Side-chain swaps in a minibinder against UPF0102 protein FRD01_21055

A helical lysine stood out at the binding site on the bacterial UPF0102 protein FRD01_21055, offering both a hydrocarbon stem for packing and a charged tip for polar partners. All structures and outcomes described here were computed rather than measured.

Target sequence: MTQQRIDLGKKSESIAADFLEKQGWSILERNYRCTLGEIDIIAERIDEVAGAFRKTIALVEVKSRRRRPGLRPEHQMTLGKRRRLVRLAKSYIRARRVRARVRFDVVAVEWNAEEYVVRHHESAFDANGHVT

Starting minibinder, 90 residues: MSEIEKEKKRIKLELRFLLSLEKELEEEVEEEAKKKGKGKKGKGKKKREGYYVPTAALRNNPYLRDTREQIRLQTEIFSALERLEEEEKQ

A model of the two together, with the target as the first chain:
Amino acid sequence: MTQQRIDLGKKSESIAADFLEKQGWSILERNYRCTLGEIDIIAERIDEVAGAFRKTIALVEVKSRRRRPGLRPEHQMTLGKRRRLVRLAKSYIRARRVRARVRFDVVAVEWNAEEYVVRHHESAFDANGHVT
Amino acid sequence: MSEIEKEKKRIKLELRFLLSLEKELEEEVEEEAKKKGKGKKGKGKKKREGYYVPTAALRNNPYLRDTREQIRLQTEIFSALERLEEEEKQ
Repeated sequence: MTQQRIDLGKKSESIAADFLEKQGWSILERNYRCTLGEIDIIAERIDEVAGAFRKTIALVEVKSRRRRPGLRPEHQMTLGKRRRLVRLAKSYIRARRVRARVRFDVVAVEWNAEEYVVRHHESAFDANGHVT
Repeated sequence: MSEIEKEKKRIKLELRFLLSLEKELEEEVEEEAKKKGKGKKGKGKKKREGYYVPTAALRNNPYLRDTREQIRLQTEIFSALERLEEEEKQ
């Protein structure tokens, strides 16, 4: 049996991926790595908006944490980490020649014992890493 | 907030990202064009001092073209959402 800390992190990522699939996303990659860092989940969805088909790629950071009273739900990562994710996105676009709208999302898996709640923060920050 | 308003906000954030990427790509194309004039710092009449950026190099870069197409698409969708929003008020 693998270490429980490793299993919890992988469990939270699997939970986040399943959540995204239920919302209509296709998982393109998990644990994408390059010299700039890592992206936890890269997901794709095609929808029709105002009569046009649009492909969106979400670069998703998964946060696994214990639920606590007073935890701010919108604060998911530091400014430095958000800025690194923006740089990673630009690298990913070049590496895969992405032709899609690109979005930065956070999925938080908040544990209370063996139960959890999934919170999805769509478009959680802008190109400068500022929370919106 | 309505679903249209939420989507308009998301498009604005995406446009900021795309514009930032476009600027980086333009700078890369411009830097490559300057390397072609690298030899002796050209004071000759034939030497372009960089005030003519090759338009074909900018238009033919595939990543820049792709980025500009996404900007155009998102802008068109934003405008269509504004029209739908106005129709809902009537």

The binder met that lysine, K90, and the surrounding target surface through its first and third helices. Each candidate was made from, and compared with, the best design so far, called the parent sequence.

The first candidate combined S20F in helix 1 with P62A in helix 3. In this model, the pair appeared to leave the binder far worse at binding. S20 had hydrogen-bonded to target K90, while P62 only grazed target R97. The candidate could not be placed reliably, perhaps because a bulky ring replaced a small hydroxyl, though neither swap was tested alone.

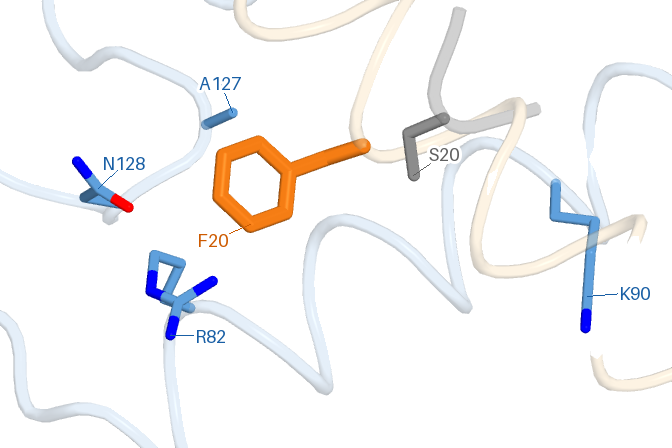
S20F near target R82, K90, A127 and N128, with the old side chain gray, the new one orange and target residues blue. The close-ups each come from a single predicted structure, whose polar contacts are dashed; some don't hold up in repeat predictions, and the text doesn't count them.

L13Q, P62D and L73V together sharply weakened predicted affinity. Binder L13 had rested against target T132, P62 was marginal, and L73 had no lasting contact. No dependable complex emerged, and making position 13 polar was only one possible cause.

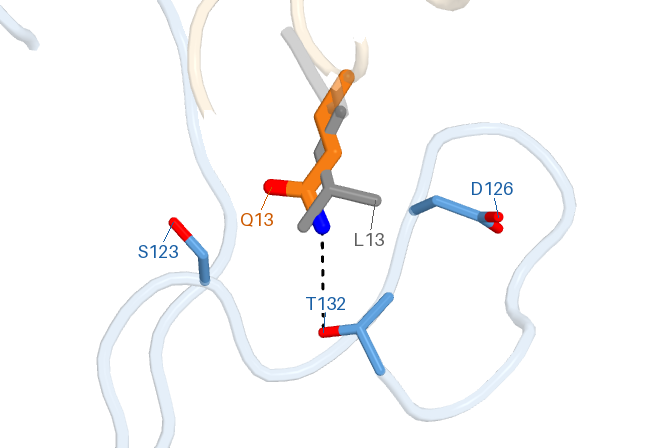
L13Q beside target S123, D126 and T132.

I read Q70M, in helix 3, as a predicted loss for binding. Glutamine had touched target A100 and hydrogen-bonded to the backbone of R101. Methionine lay against target R99 and A100 but lacked the amide for that bond, and the added packing apparently did not compensate.

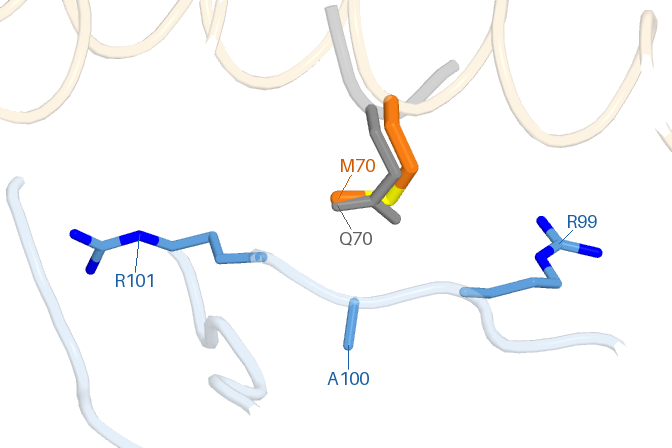
Q70M with target R99, A100 and R101.

E14V, in helix 1, appeared to make the modelled binder much poorer at binding. Glutamate had lain along target R101, whereas valine yielded no trustworthy placement. A short, branched, nonpolar side chain may have suited neither this spot nor the helix.

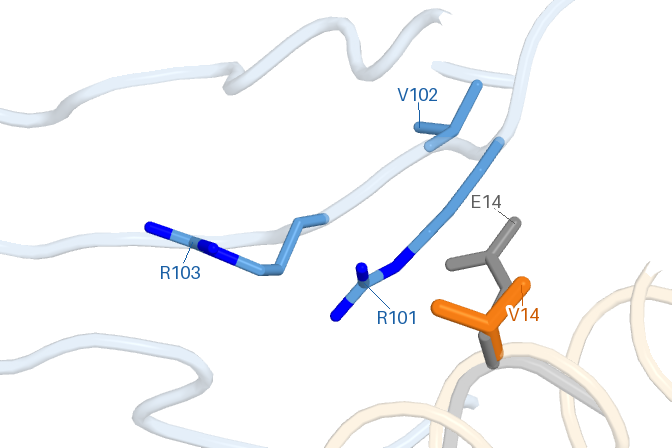
E14V overlaid on the parent's pose, near target R101, V102 and R103.

E7A greatly reduced computed affinity. This helix 1 glutamate had formed salt bridges with target R54 and R101. Alanine could pair with neither arginine, which plausibly explained why the binder's position became uncertain.

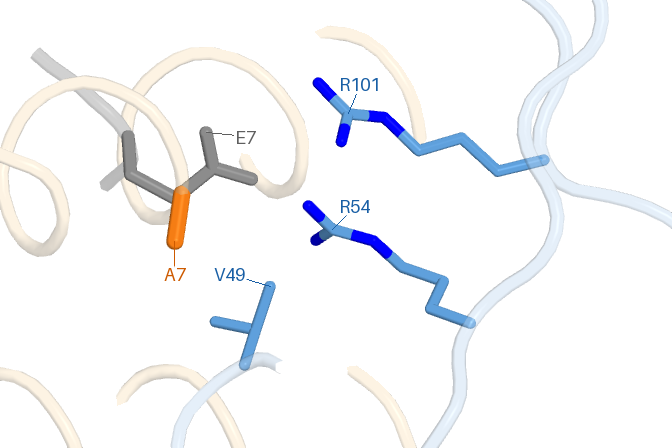
E7A overlaid on the parent's pose, near target V49, R54 and R101.

As I saw it, L13T with E24S was a large predicted loss. Binder L13 had contacted target T132, and E24 had made salt bridges to target K90 and R94. No reliable arrangement remained. Serine lacked glutamate's reach and charge, but its effect could not be separated from threonine's.

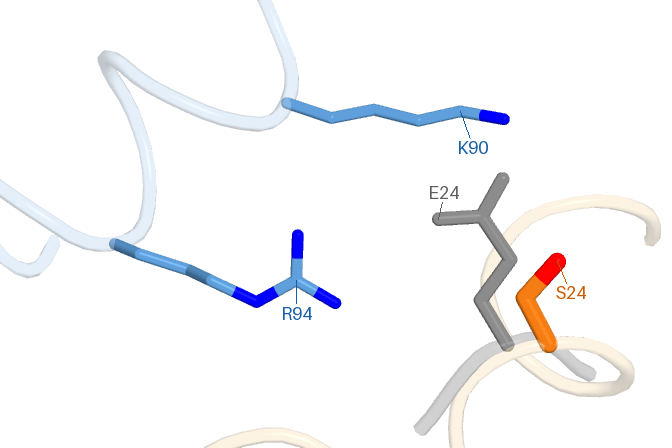
E24S superimposed on the parent's pose, with target K90 and R94.

In the model, D66K left the binder far less able to bind. The helix 3 aspartate had paired with target loop residues R97 and R99. Lysine would put a positive charge beside these arginines, a likely reason that no convincing complex formed.

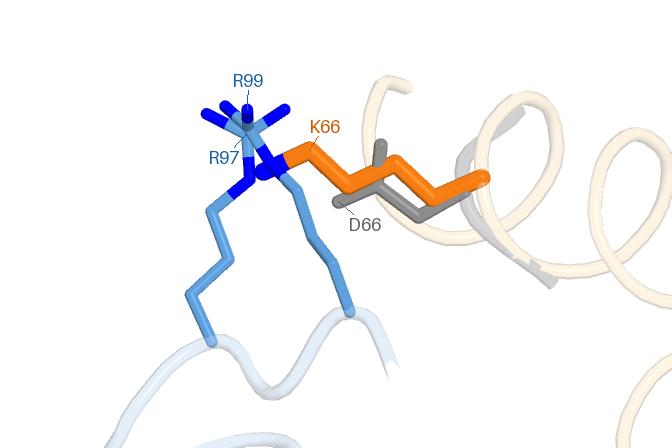
D66K superimposed on the parent's pose, with target R97 and R99.

L81Y cut expected affinity steeply. Leucine, late in helix 3, had nestled against target V49 and A50. With tyrosine the binder had no dependable placement, suggesting that this small nonpolar patch accommodated a larger, hydroxyl-bearing ring poorly.

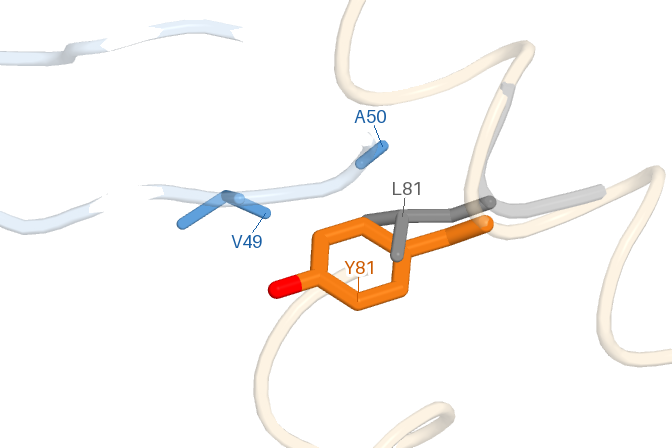
L81Y laid onto the parent's pose beside target V49 and A50.

K34A with Q74L amounted to a heavy loss in predicted binding. Binder K34 had no stable partner on the target, but Q74 had hydrogen-bonded to target R54 and leaned on R101. Losing that amide seemed the likelier reason the complex became uncertain, although the pair did not prove it.

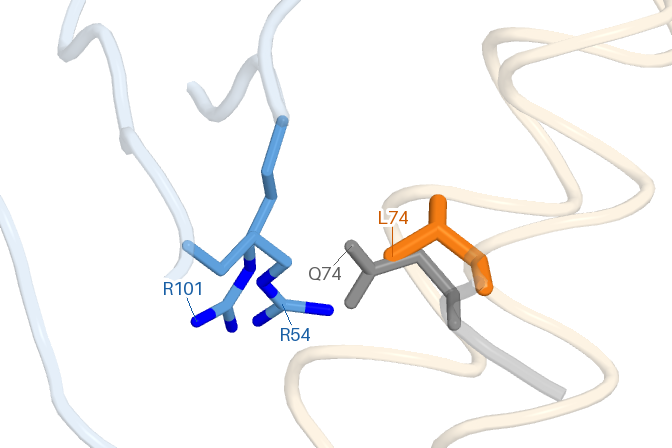
Q74L with target R54 and R101.

R10G, E28F and I77V appeared to leave the modelled binder much worse off. Binder R10 had formed a salt bridge with target E122, despite lying near the like-charged R103. Binder E28 had paired with target R94, and I77 had touched target V49 and R54. No credible placement survived. Lost charge pairs, a helix loosened by glycine and reduced packing could each have contributed.

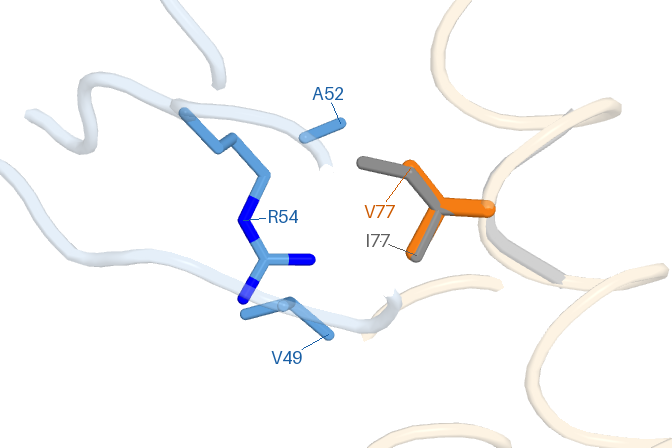
I77V laid onto the parent's pose near target V49, A52 and R54.

E14Q improved predicted affinity. Glutamine stayed against target R101, as glutamate had. Elsewhere, binder R10 no longer sat close to target R103, while binder F17 lost touch with target V102 and F104. These contacts did not clearly explain the gain, but alongside E14V they suggested that position 14 favored length and polarity without needing charge. E14Q entered the parent sequence.

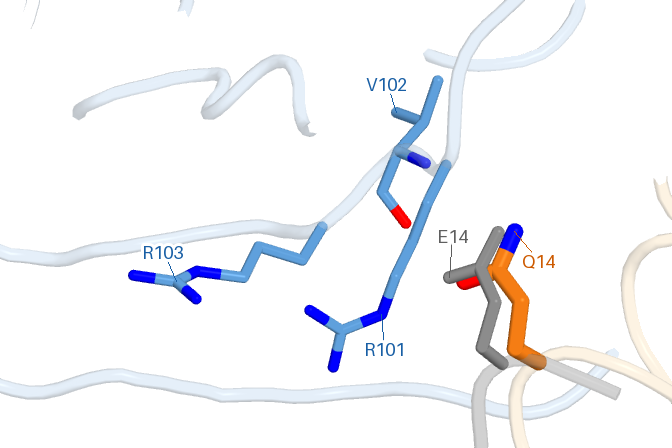
E14Q beside target R101, V102 and R103.

I took K9S, I77L and L81Y together as a major predicted loss. Position 9 gave up a faint contact with target T132. In helix 3, L77 only brushed target R54, and Y81 only skimmed target V49 and A50, where their predecessors had packed steadily. Helix 1 both gained and lost contacts. Tyrosine was a reasonable suspect, having already fared badly alone.

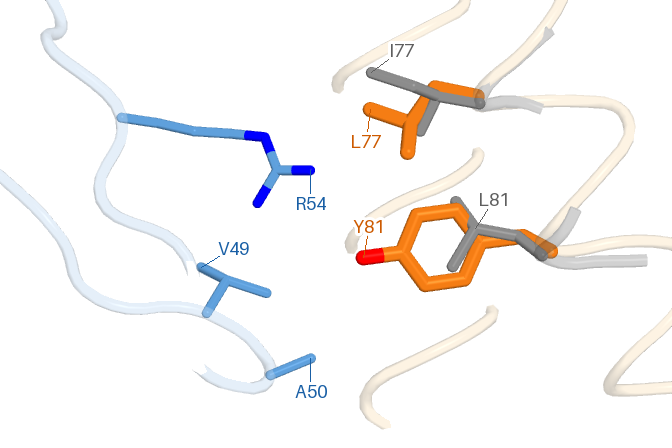
I77L and L81Y near target V49, A50 and R54, with the parent laid onto the new pose.

In this model, K9R, D66N and Q74T made the binder far worse at binding. K9 had been peripheral, but D66 had paired with target R97 and Q74 had hydrogen-bonded to target R54. Removing the charge from one and shortening the other may together have cost the binder its well-defined placement.

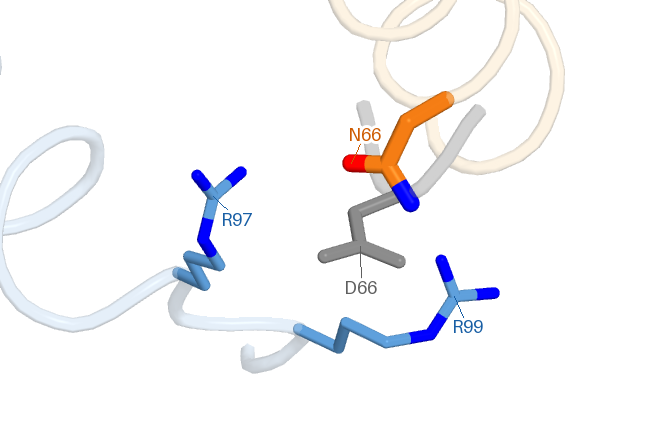
D66N with target R97 and R99.

F17Y severely weakened computed affinity. Phenylalanine had sat among V86, A89, K90 and I93 on the target helix. The binder now adopted a different pose, with tyrosine against target N112, E115 and Y116. The original, largely nonpolar site probably had no room or partner for the added hydroxyl.

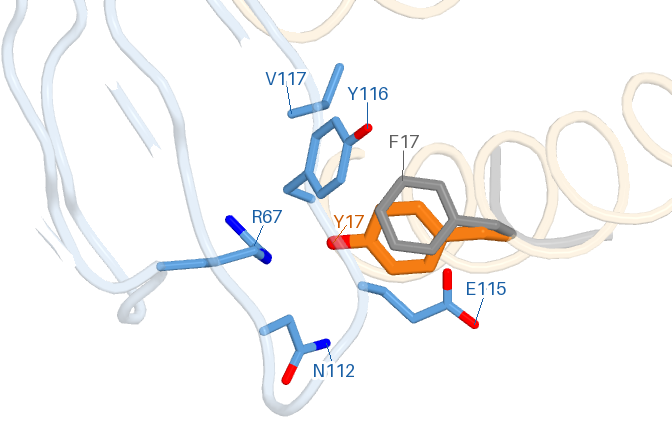
F17Y near target R67, N112, E115, Y116 and V117, with the parent laid onto the new pose.

To my eye, L21D with E28V was a large setback for predicted binding. Binder L21 had pressed against target K90 and I93, and E28 had paired with target R94. The swaps put charge at a packing position and removed it from a salt bridge, and either might explain the lack of a reliable complex.

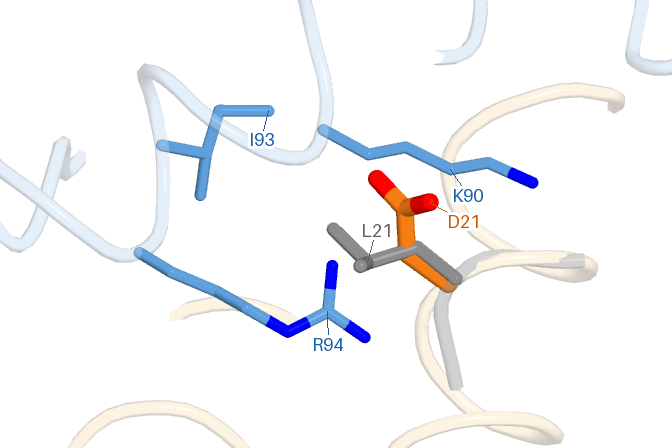
L21D overlaid on the parent's pose, near target K90, I93 and R94.

E24I appeared to leave the modelled binder far weaker. Glutamate had run alongside target K90 and paired with both K90 and R94, while isoleucine gave no secure placement. This lone swap supported the inference that these basic residues favored an acidic partner.

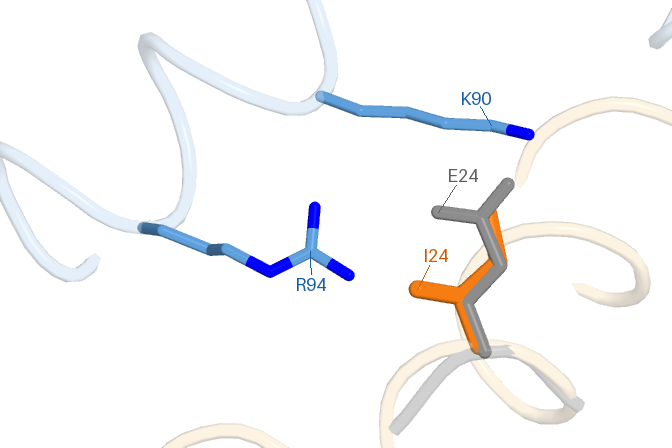
E24I overlaid on the parent's pose, with target K90 and R94.

L13F with E24A lowered predicted affinity drastically. In the parent sequence, L13 contacted target A124, D126, V131 and T132, and E24 held its salt bridges. The candidate could not be positioned with confidence. Losing the acid fitted the other results at position 24, leaving phenylalanine's own effect unknown.

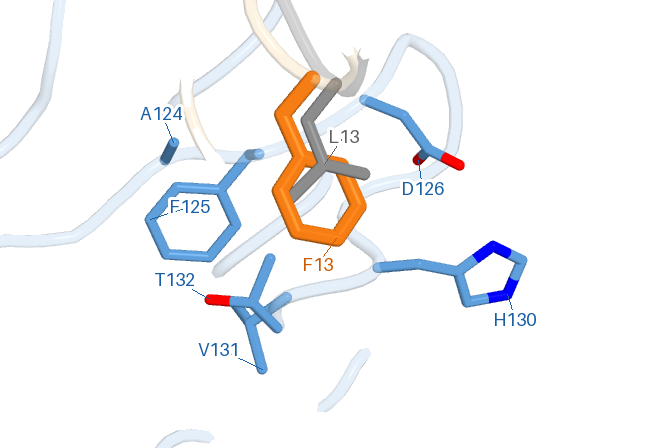
L13F laid onto the parent's pose among target A124, F125, D126, H130, V131 and T132.

The way I saw it, L18Y, A33L and I77L were jointly a predicted gain. Binder L18 had made no lasting contact, but tyrosine reached target V102 and hydrogen-bonded to the backbone of A100. Position 33 remained without a steady partner, and L77 kept target V49 while losing R54. Binder Q14 and F17 also picked up target V102, although E7 lost its bridge to target R54. Tyrosine's reach and hydroxyl offered a plausible explanation, but no candidate isolated it. All three swaps joined the parent sequence.

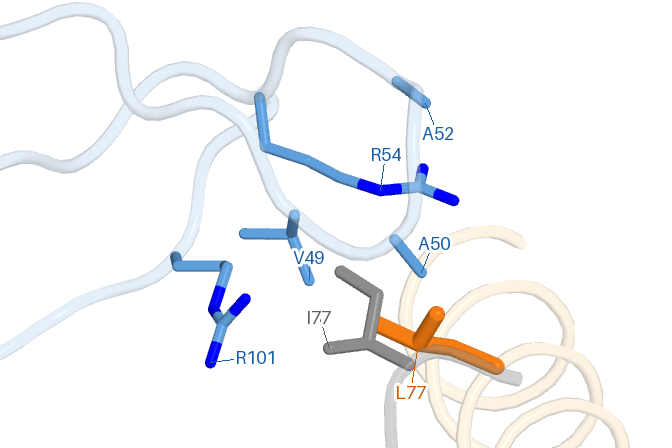
I77L with target V49, A50, A52, R54 and R101.

In this model, R16Q and L21F, both in helix 1, appeared to leave the binder better at binding. Glutamine gave up arginine's salt bridge to target D126 but stayed against that residue, adding contact with A127 and a hydrogen bond to its backbone. Where L21 had by then touched only target K90, phenylalanine spanned K90, I93 and R94. Binder Y18 also reached target I93. Broader packing, the backbone bond or both may have helped, and the pair was kept.

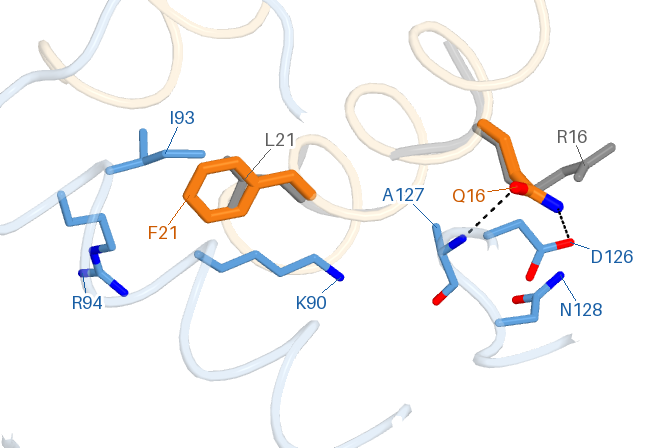
R16Q and L21F with target K90, I93, R94, D126, A127 and N128.

That candidate was the best overall. Carrying E14Q, R16Q, L18Y, L21F, A33L and I77L, it was predicted to bind far better than the starting design, through a confidently modelled interface.

Final sequence: MSEIEKEKKRIKLQLQFYLSFEKELEEEVEEELKKKGKGKKGKGKKKREGYYVPTAALRNNPYLRDTREQIRLQTELFSALERLEEEEKQ

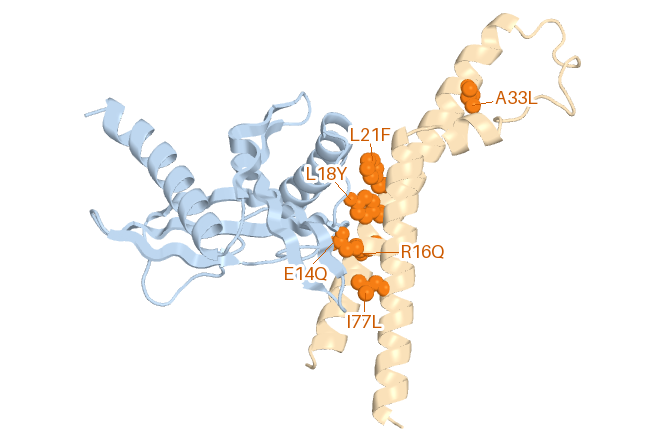
The whole final complex, with the target pale blue, the binder pale orange and side chains that differ from the start as orange spheres.

For this target, the predictions favored an aromatic center on binder helix 1. F17 occupied the surface formed by target V86, A89, K90, I93, V102, F104 and A127, with Y18 and F21 beside it. Neutral polar groups on binder Q14, Q16 and Y18 hydrogen-bonded to the target backbone at V102, A127 and A100, respectively.

Around that center, they favored acids facing the target's basic residues: binder E7 at R101, E24 at K90, E28 at R94, and D66 at R97 and R99. Single swaps supported E7, E24 and D66 most directly. The best design also had a small hydroxyl at binder position 20, glutamines at 70 and 74, and leucines at 13 and 77. The predictions argued against removing or reversing those acidic charges, and against valine at 14, methionine at 70, and tyrosine at 17 or 81.